# Side-chain swaps in a minibinder against Entamoeba RHO1

The target was the putative GTP-binding protein RHO1 from Entamoeba.

Target sequence: MEPLNLEKKIVITFTGAPGIGKSQLISVMTSGRFTSQYEPTIQEHYTMKLVEGNNIFNLTIVDTSGSPDYSKLASGAIGNSDCIVVCYCPYIPKSFDRVVEVIKEVRTIADDIPIIVVATKMDLKDDKVTMNKIGKQKIRMVKDLKSELKKSKISGFFETSAISGNSYKEILETAIKYTQKSSLWKKKQ

Starting minibinder: DAELERIIDDFWNRANRILRNFVATILRDLAAGASDERLQEVKANRRRLMDQAIRDFIQSMRRWGHQ

The two are predicted to dock like this:
């Protein structure tokens, strides 16, 4: 029987275009098990523990909400990460362009780092009148993003809503799974 | 639709302005050796301003959608 409580440290960085709700998503994901490790930097750092099987994962979640427009600062966070979660808003096409930019930068800095893409701020999703008036050509669906990113080795695609809060645990579980498969993280063990 | 594009562009410009002002402030304060309490106030202000910008954007989108 393997020893219980094997502790593993994983750094997950959340990034994306400004104003897309990634800080709200991170707040929902850390509620109830949140331990703030405050750092004197632009970025916000949170820690939490997640138990899966015989392993305890000490997750450091880095929120780059204050730095996504400044590539030098984002590059530092990317280089220190085991997994990148890139967030965008389907109703804001420029936030989709930011996803493409971030993925290119990540692949330049760390070719093997897992990337997960999350469509956030689905608060308008249930307003069918507004959604119909926007039209499908203005909304960047995850399906369309998969087509543009198929050579980029993306580990997962998710849609979330701040209201429903669904899928956030699955995002963390996917991040842990693909981090453990990556050669970068294995070298650190 | 010109009104839709204006709503989106207004939000994008506002959000980027909030972040530019935040980055300028936080970098200056870090270089000056600001306390953790001061840095948290600057980060909280950024969150408050961004939350308001998001609420205004959602409201504008709903008004436009229901015209």
């Amino acid at each position: 029987m393997e020893p219980l409580n094997l502790e593993k440290k994983i750094v997950i960085t959340f990034t994306g275009a400004p104003g897309i709700g990634k800080s709200q998503l991170i707040s929902v994901m850390t509620s109830g098990r949140f331990t703030s490790q405050y750092e004197p930097t632009i970025q916000e750092h949170y820690t939490m523990k997640l138990v899966e099987g015989n392993n305890i994962f000490n997750l450091t979640i880095v929120d780059t909400s204050g730095s996504p427009d400044y590539s030098k600062l984002a590059s530092g966070a990317i280089g220190n990460s085991d997994c990148i979660v890139v967030c965008y808003c389907p109703y804001i096409p420029k936030s989709f362009d930011r996803v493409v930019e971030v993925i290119k930068e990540v692949r330049t800095i760390a070719d093997d780092i897992p990337i997960i893409v999350v469509a956030t701020k689905m608060d308008l999703k249930d307003d069918k009148v507004t959604m119909n008036k926007i039209g499908k050509q203005k909304i960047r669906m995850v399906k369309d993003l998969k087509s543009e990113l198929k050579k980029s080795k993306i580990s997962g695609f998710f849609e979330t809503s701040a209201i429903s809060g669904n899928s956030y645990k699955e995002i963390l579980e996917t991040a842990i799974k693909y981090t453990q498969k990556s050669s970068l993280w294995k070298k650190k063990q | 639709d010109a009104e839709l594009e204006r709503i989106i562009d207004d939000f994008w410009n506002r959000a980027n302005r909030i972040l530019r002002n935040f980055v300028a402030t936080i970098l200056r304060d870090l270089a000056a050796g600001a306390s953790d309490e001061r840095l948290q106030e600057v980060k909280a202000n950024r969150r408050r301003l961004m939350d308001q910008a998001i609420r205004d954007f959602i409201q504008s989108m709903r008004r436009w959608g229901h015209q």

All structures and effects on binding were computed rather than measured, so they may be mistaken.

## Step 1: R20F

R20F, in the binder's first helix, was predicted to be neutral. The arginine had only grazed target Y70, and the phenylalanine found no stable partner, so having an aromatic neighbour was not enough to pair the rings. The starting design remained the running best.

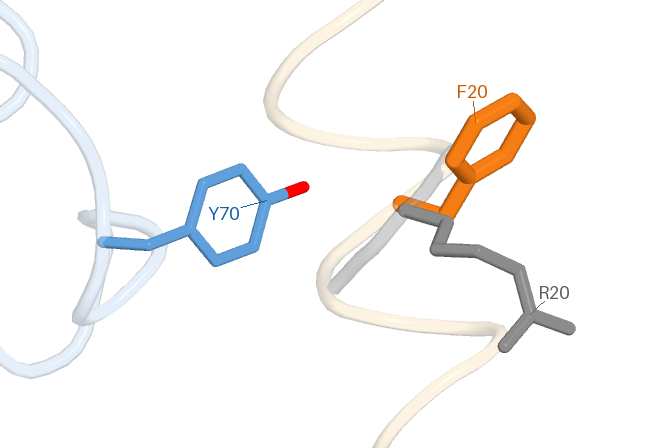
R20F beside target Y70, with the old side chain in gray, the new one in orange and target residues in blue. Each close-up shows one of several predicted models, with close polar atoms joined by dashes; the text counts only contacts that most of the models share.

## Step 2: L19E/K43H

The double swap L19E/K43H was predicted to boost binding and became the running best. In the first helix, E19 kept the leucine's contact with target P18 and added a hydrogen bond to target S65, which a hydrocarbon side chain cannot make. In the second helix, H43 preserved the lysine's hydrogen bond to the target T41 backbone and its contact with target E44, while also reaching target Q43.

Binder R46 lost its salt bridge to target E44. The new contacts may have outweighed that loss, but neither swap could be credited alone.

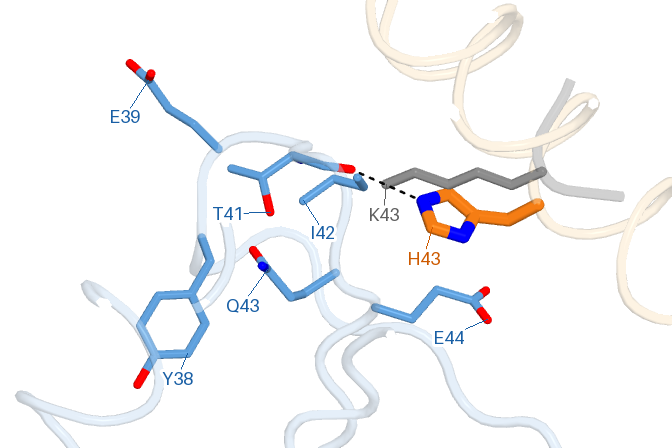
K43H with target Y38, E39 and T41 through E44.

## Step 3: W12R/L27Y

W12R/L27Y, both in the first helix, was expected to reduce affinity and was dropped. The tryptophan had lain against target A17, I92, K94 and S95. Arginine retained only I92 and K94, and brought its positive charge close to that lysine. Binder Y27 kept the leucine's contact with target L73 and added target I42. Lost packing and charge repulsion at position 12 seemed the likelier cause, although the swaps were not separated.

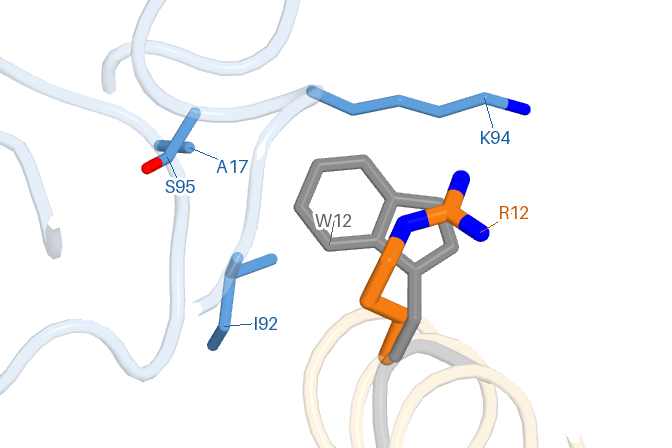
W12R among target A17, I92, K94 and S95.

## Step 4: R47K/M50L

Predicted binding was essentially unchanged by R47K/M50L in the second helix, and the pair was not kept. Lysine reproduced the arginine's salt bridge to target E44 and hydrogen bond to target Y46, suggesting that either positive side chain could serve. Binder M50 had rested on target G19, whereas the shorter, branched leucine only brushed it and neighbouring P18.

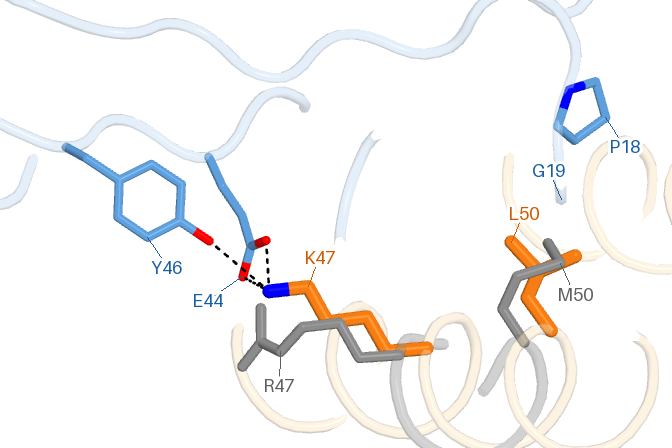
R47K/M50L with target P18, G19, E44 and Y46.

## Step 5: A15M/F57M

A15M/F57M was predicted to diminish binding, so the running best stood. In the first helix, M15 pressed against target G19, which alanine had scarcely reached. In the second, M57 kept the phenylalanine's contact with target M122 but lost target I92.

Nearby, binder I54 and M61 lost contact with target G19 and L124, respectively, and binder R62 lost its hydrogen bond to the target D123 backbone. Added bulk at position 15, removal of the ring at 57, or both may have unsettled the second helix.

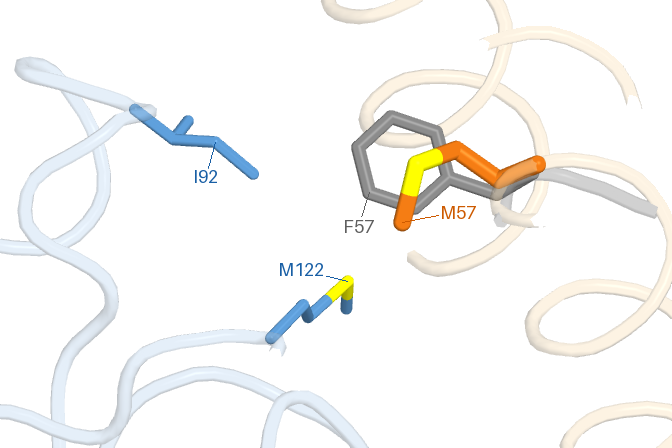
F57M beside target I92 and M122.

## Step 6: L30S

The first-helix swap L30S was expected to leave affinity about the same and was not adopted. Leucine had only skimmed the target loop at P40, T41 and I42, and serine made no lasting contact. There was probably little hydrophobic packing to lose here.

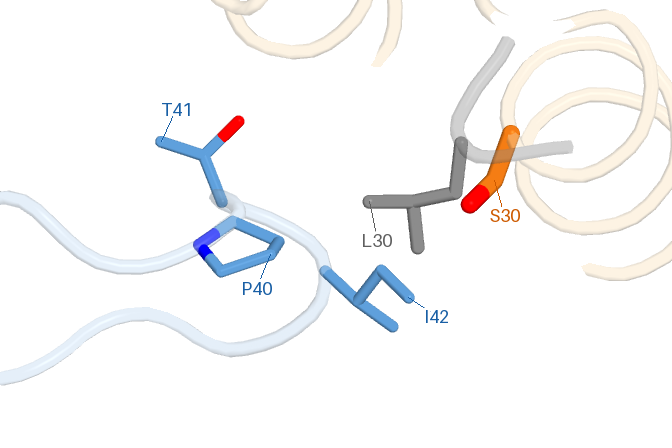
L30S near target P40, T41 and I42.

## Step 7: Q40Y

Q40Y, in the second helix, was predicted to be neutral and was set aside. The glutamine had no consistent partner in the running best, while tyrosine settled against target Y38. The contacts did not explain why this added ring pairing brought no benefit.

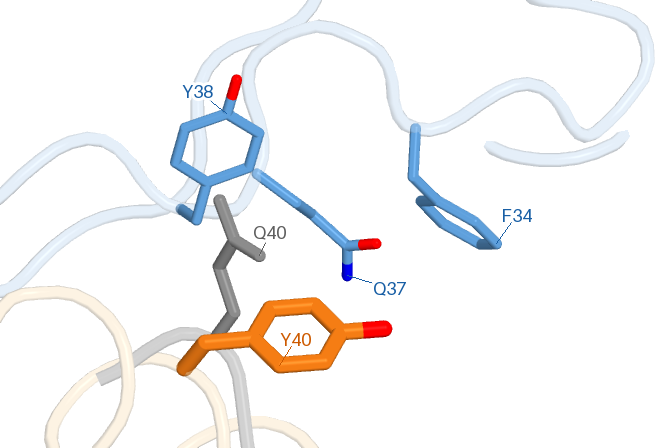
Q40Y with target F34, Q37 and Y38.

## Step 8: A15T/R62N

A15T/R62N was predicted to be strongly deleterious and was rejected. The variant could not be placed reliably on the target, so its contacts were unknown.

Before the swaps, A15 in the first helix had sat just within reach of target P18 and G19. R62 in the second had touched target L124, hydrogen-bonded to the backbone of target D123 and formed a salt bridge with target D127. Branched threonine might have crowded the loop, and the short, uncharged asparagine could not have kept the salt bridge, but the cause remained unresolved.

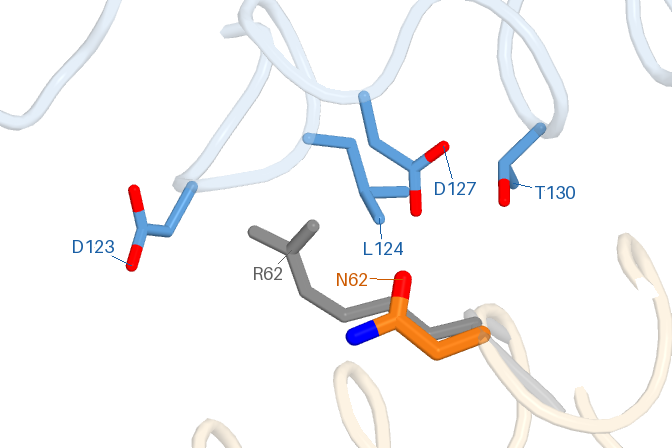
R62N laid onto the earlier design's pose, with target D123, L124, D127 and T130.

## Step 9: D36H

No real change in affinity was expected from D36H in the second helix. Histidine retained the aspartate's contact with target P40 and extended to target Y38. As with Q40Y, reaching that tyrosine brought no evident advantage, and the swap was not kept.

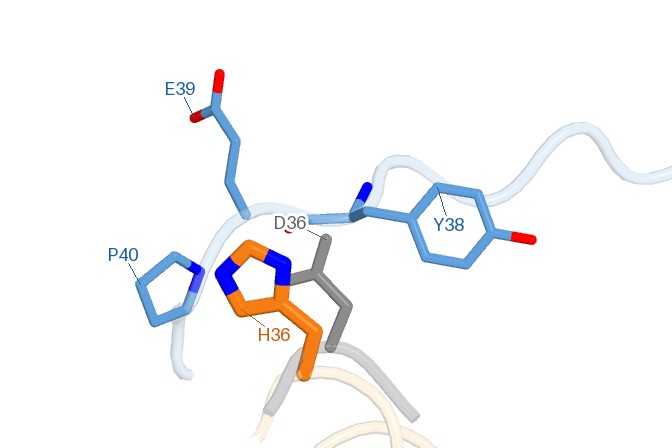
D36H beside target Y38, E39 and P40.

## Step 10: R62M

On its own, R62M was predicted to be neutral, leaving the running best in place. Methionine still lay against target L124 and D127 but gave up the arginine's salt bridge and hydrogen bond. Those polar links therefore appeared dispensable, perhaps because water competes well for such partners. Their loss alone was unlikely to explain the large setback with A15T/R62N.

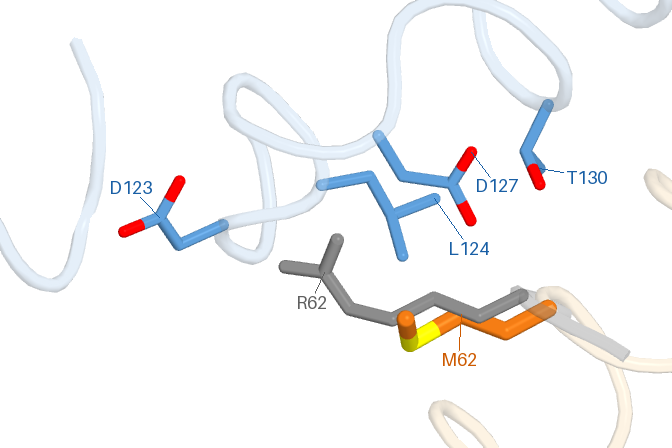
R62M with target D123, L124, D127 and T130.

## Step 11: L30Q

L30Q was predicted to have little effect on binding and was not carried forward. Leucine had lightly touched target P40, T41 and I42, and glutamine made equally faint contact with the latter two. Together with L30S, this suggested that position 30 lay at the rim of the interface, where polar side chains were acceptable.

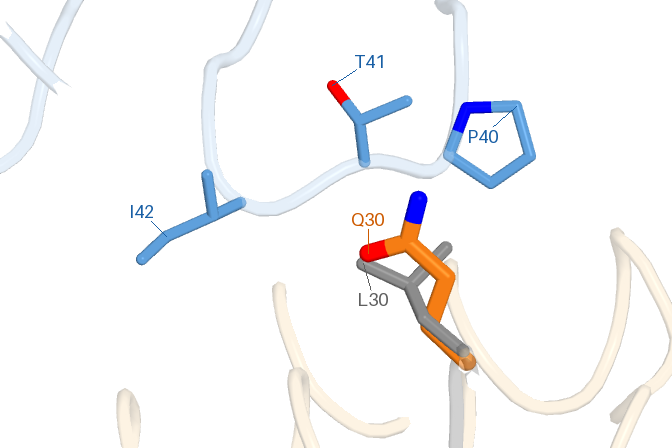
L30Q near target P40, T41 and I42.

## Step 12: D36L/H43Y

Affinity was expected to hold steady with the second-helix pair D36L/H43Y, which was not retained. At position 36, leucine traded contact with target P40 for target Y38. At position 43, tyrosine replaced the histidine's hydrogen bond to the target T41 backbone with bonds to the backbone of target I42 and Q43. This loop seemed able to accept hydrogen bonds from side chains of different reach.

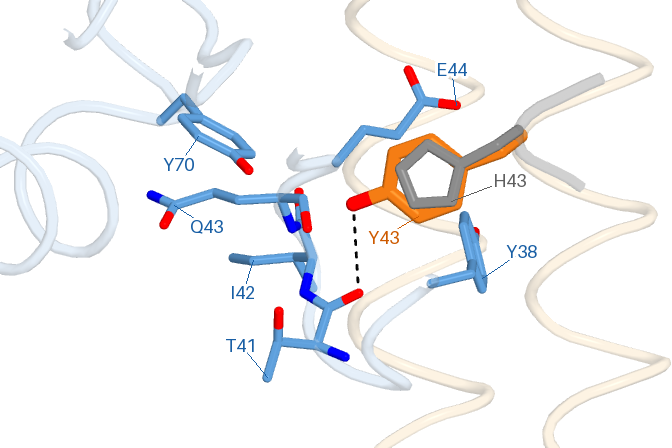
H43Y with target Y38, T41 through E44, and Y70.

## Step 13: L39M

L39M, in the second helix, was predicted to be neutral. Leucine had contacted target P40, whereas the more flexible methionine met target T41, and binder D36 also lost touch with P40. The packing apparently moved along the loop without improving, and L39 stayed.

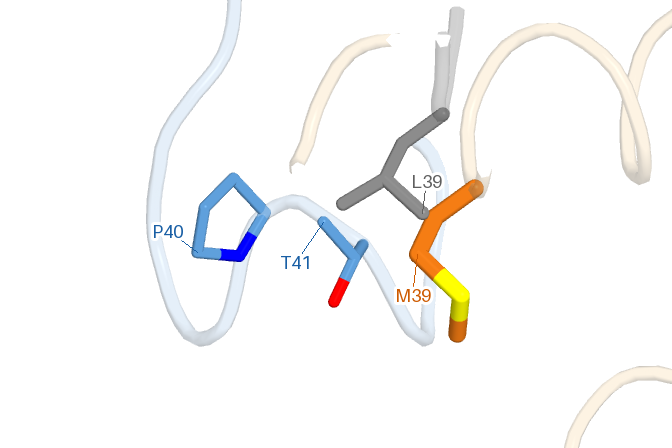
L39M beside target P40 and T41.

## Step 14: I26F

I26F was expected to enhance affinity, and it joined L19E/K43H in the running best. From the first helix, isoleucine had hardly reached target T41 and I42, while the larger phenylalanine rested against both.

Binder F22 and H43 also gained contact with target I42. Because they had done the same with the neutral L30Q, the better explanation was probably the new ring itself, filling space beside a hydrophobic part of the loop.

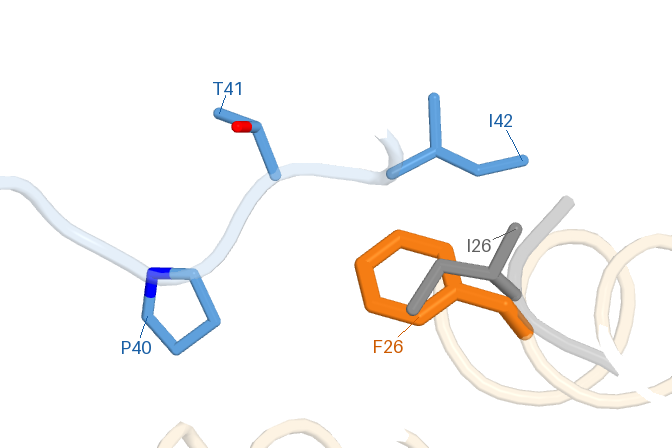
I26F with target P40, T41 and I42.

## Step 15: F11H

The first-helix swap F11H was predicted to be beneficial and was carried forward. Phenylalanine had touched target G19 and I92. Histidine gave up I92 but stayed against G19 and hydrogen-bonded to its backbone, while binder A15 gained contact with target P18. Glycine has no side chain to shield its backbone, so a ring with polar nitrogens plausibly suited this spot better than a purely hydrophobic one.

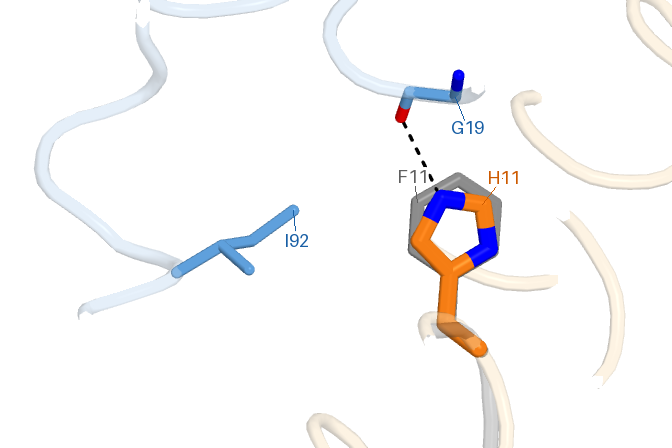
F11H beside target G19 and I92.

## Step 16: N16H/V23S

N16H/V23S, in the first helix, was predicted neither to boost nor to diminish binding and was left out. H16 made fuller contact with target P18 than asparagine had. S23 kept the valine's contact with target Y70 but lost target I42. A gain may have offset a loss, or both swaps may have mattered little.

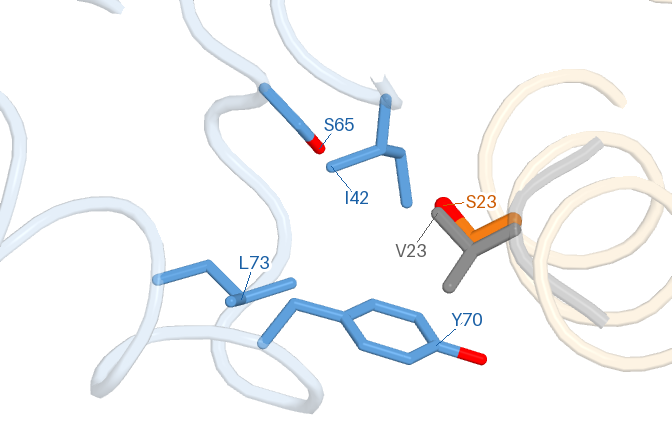
V23S among target I42, S65, Y70 and L73.

## Step 17: D36E/R62H

With D36E/R62H in the second helix, expected affinity stayed level, and the running best was unchanged. Glutamate touched target P40 just as aspartate had. H62 replaced the salt bridge to target D127 with a hydrogen bond and lost the arginine's contacts with target D123 and L124, again suggesting that arginine was not essential here.

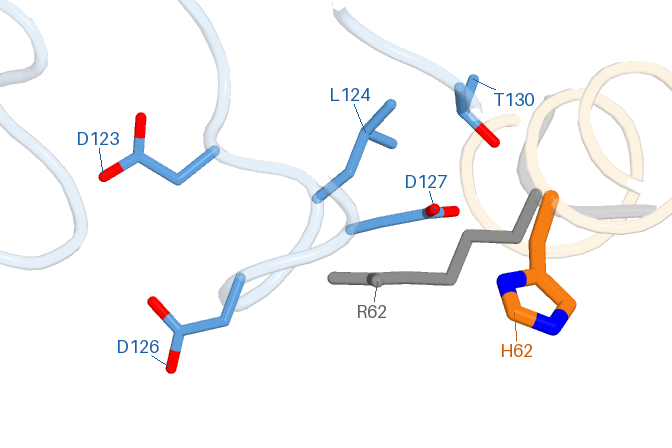
R62H with target D123, L124, D126, D127 and T130.

## Step 18: Q40I/R62S

Q40I/R62S, also in the second helix, was predicted to be neutral and was not adopted. Isoleucine preserved the contact that glutamine now made with target P40. Serine lost the arginine's links to target D123 and L124 and offered target D127 a hydrogen bond in place of the salt bridge. Even a small side chain was thus tolerated at position 62, at least in this pairing.

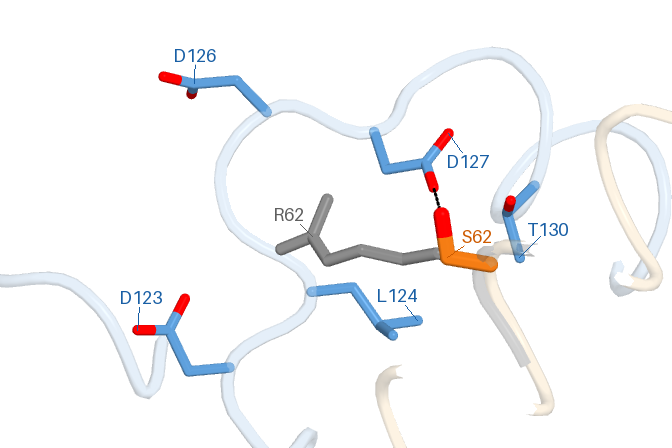
R62S with target D123, L124, D126, D127 and T130.

## The overall best: F11H/L19E/I26F/K43H

The top-ranked design carried F11H/L19E/I26F/K43H. Together these swaps were predicted to boost binding greatly over the start, and the interface was modelled with confidence.

Final sequence: DAELERIIDDHWNRANRIERNFVATFLRDLAAGASDERLQEVHANRRRLMDQAIRDFIQSMRRWGHQ

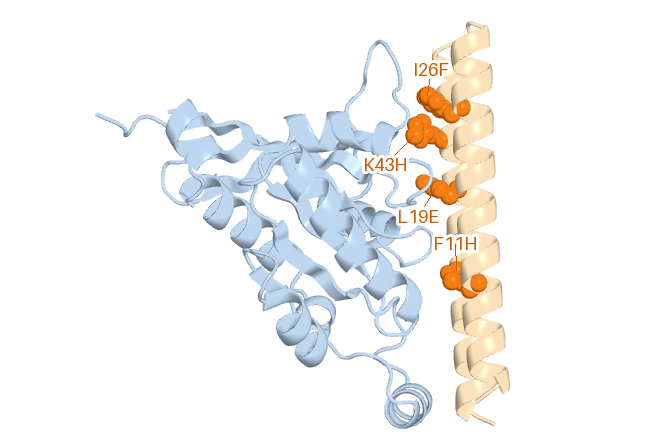
The whole final complex, with the target in pale blue, the binder in pale orange and the side chains changed by F11H/L19E/I26F/K43H as orange spheres.

## What this target wants from a binder

The predictions favored hydrogen-bonding side chains where the target's loops offered polar partners. Histidine at binder position 11 engaged the target G19 backbone. Glutamate at 19 reached target S65, and histidine at 43 engaged the backbone of target T41 and I42, although these two swaps were favored only as a pair.

They also favored aromatic bulk against the target's hydrophobic side chains: binder F26 on target I42, W12 on target I92, and F57 on target I92 and M122. Of these, only F26 was tested alone. Binder I58, M61 and W64 covered the target patch around L124 and I134 but were never varied, while either arginine or lysine at binder position 47 paired with target E44.

The changes to avoid, all inferred from paired swaps, were a positive charge replacing binder W12 beside target K94, loss of the binder F57 ring, and larger residues in place of binder A15. Binder positions 20, 30, 36, 39 and 40 accepted swaps without predicted gain, as did 62 outside the A15T/R62N pair, and extra contact with target Y38 brought no predicted benefit.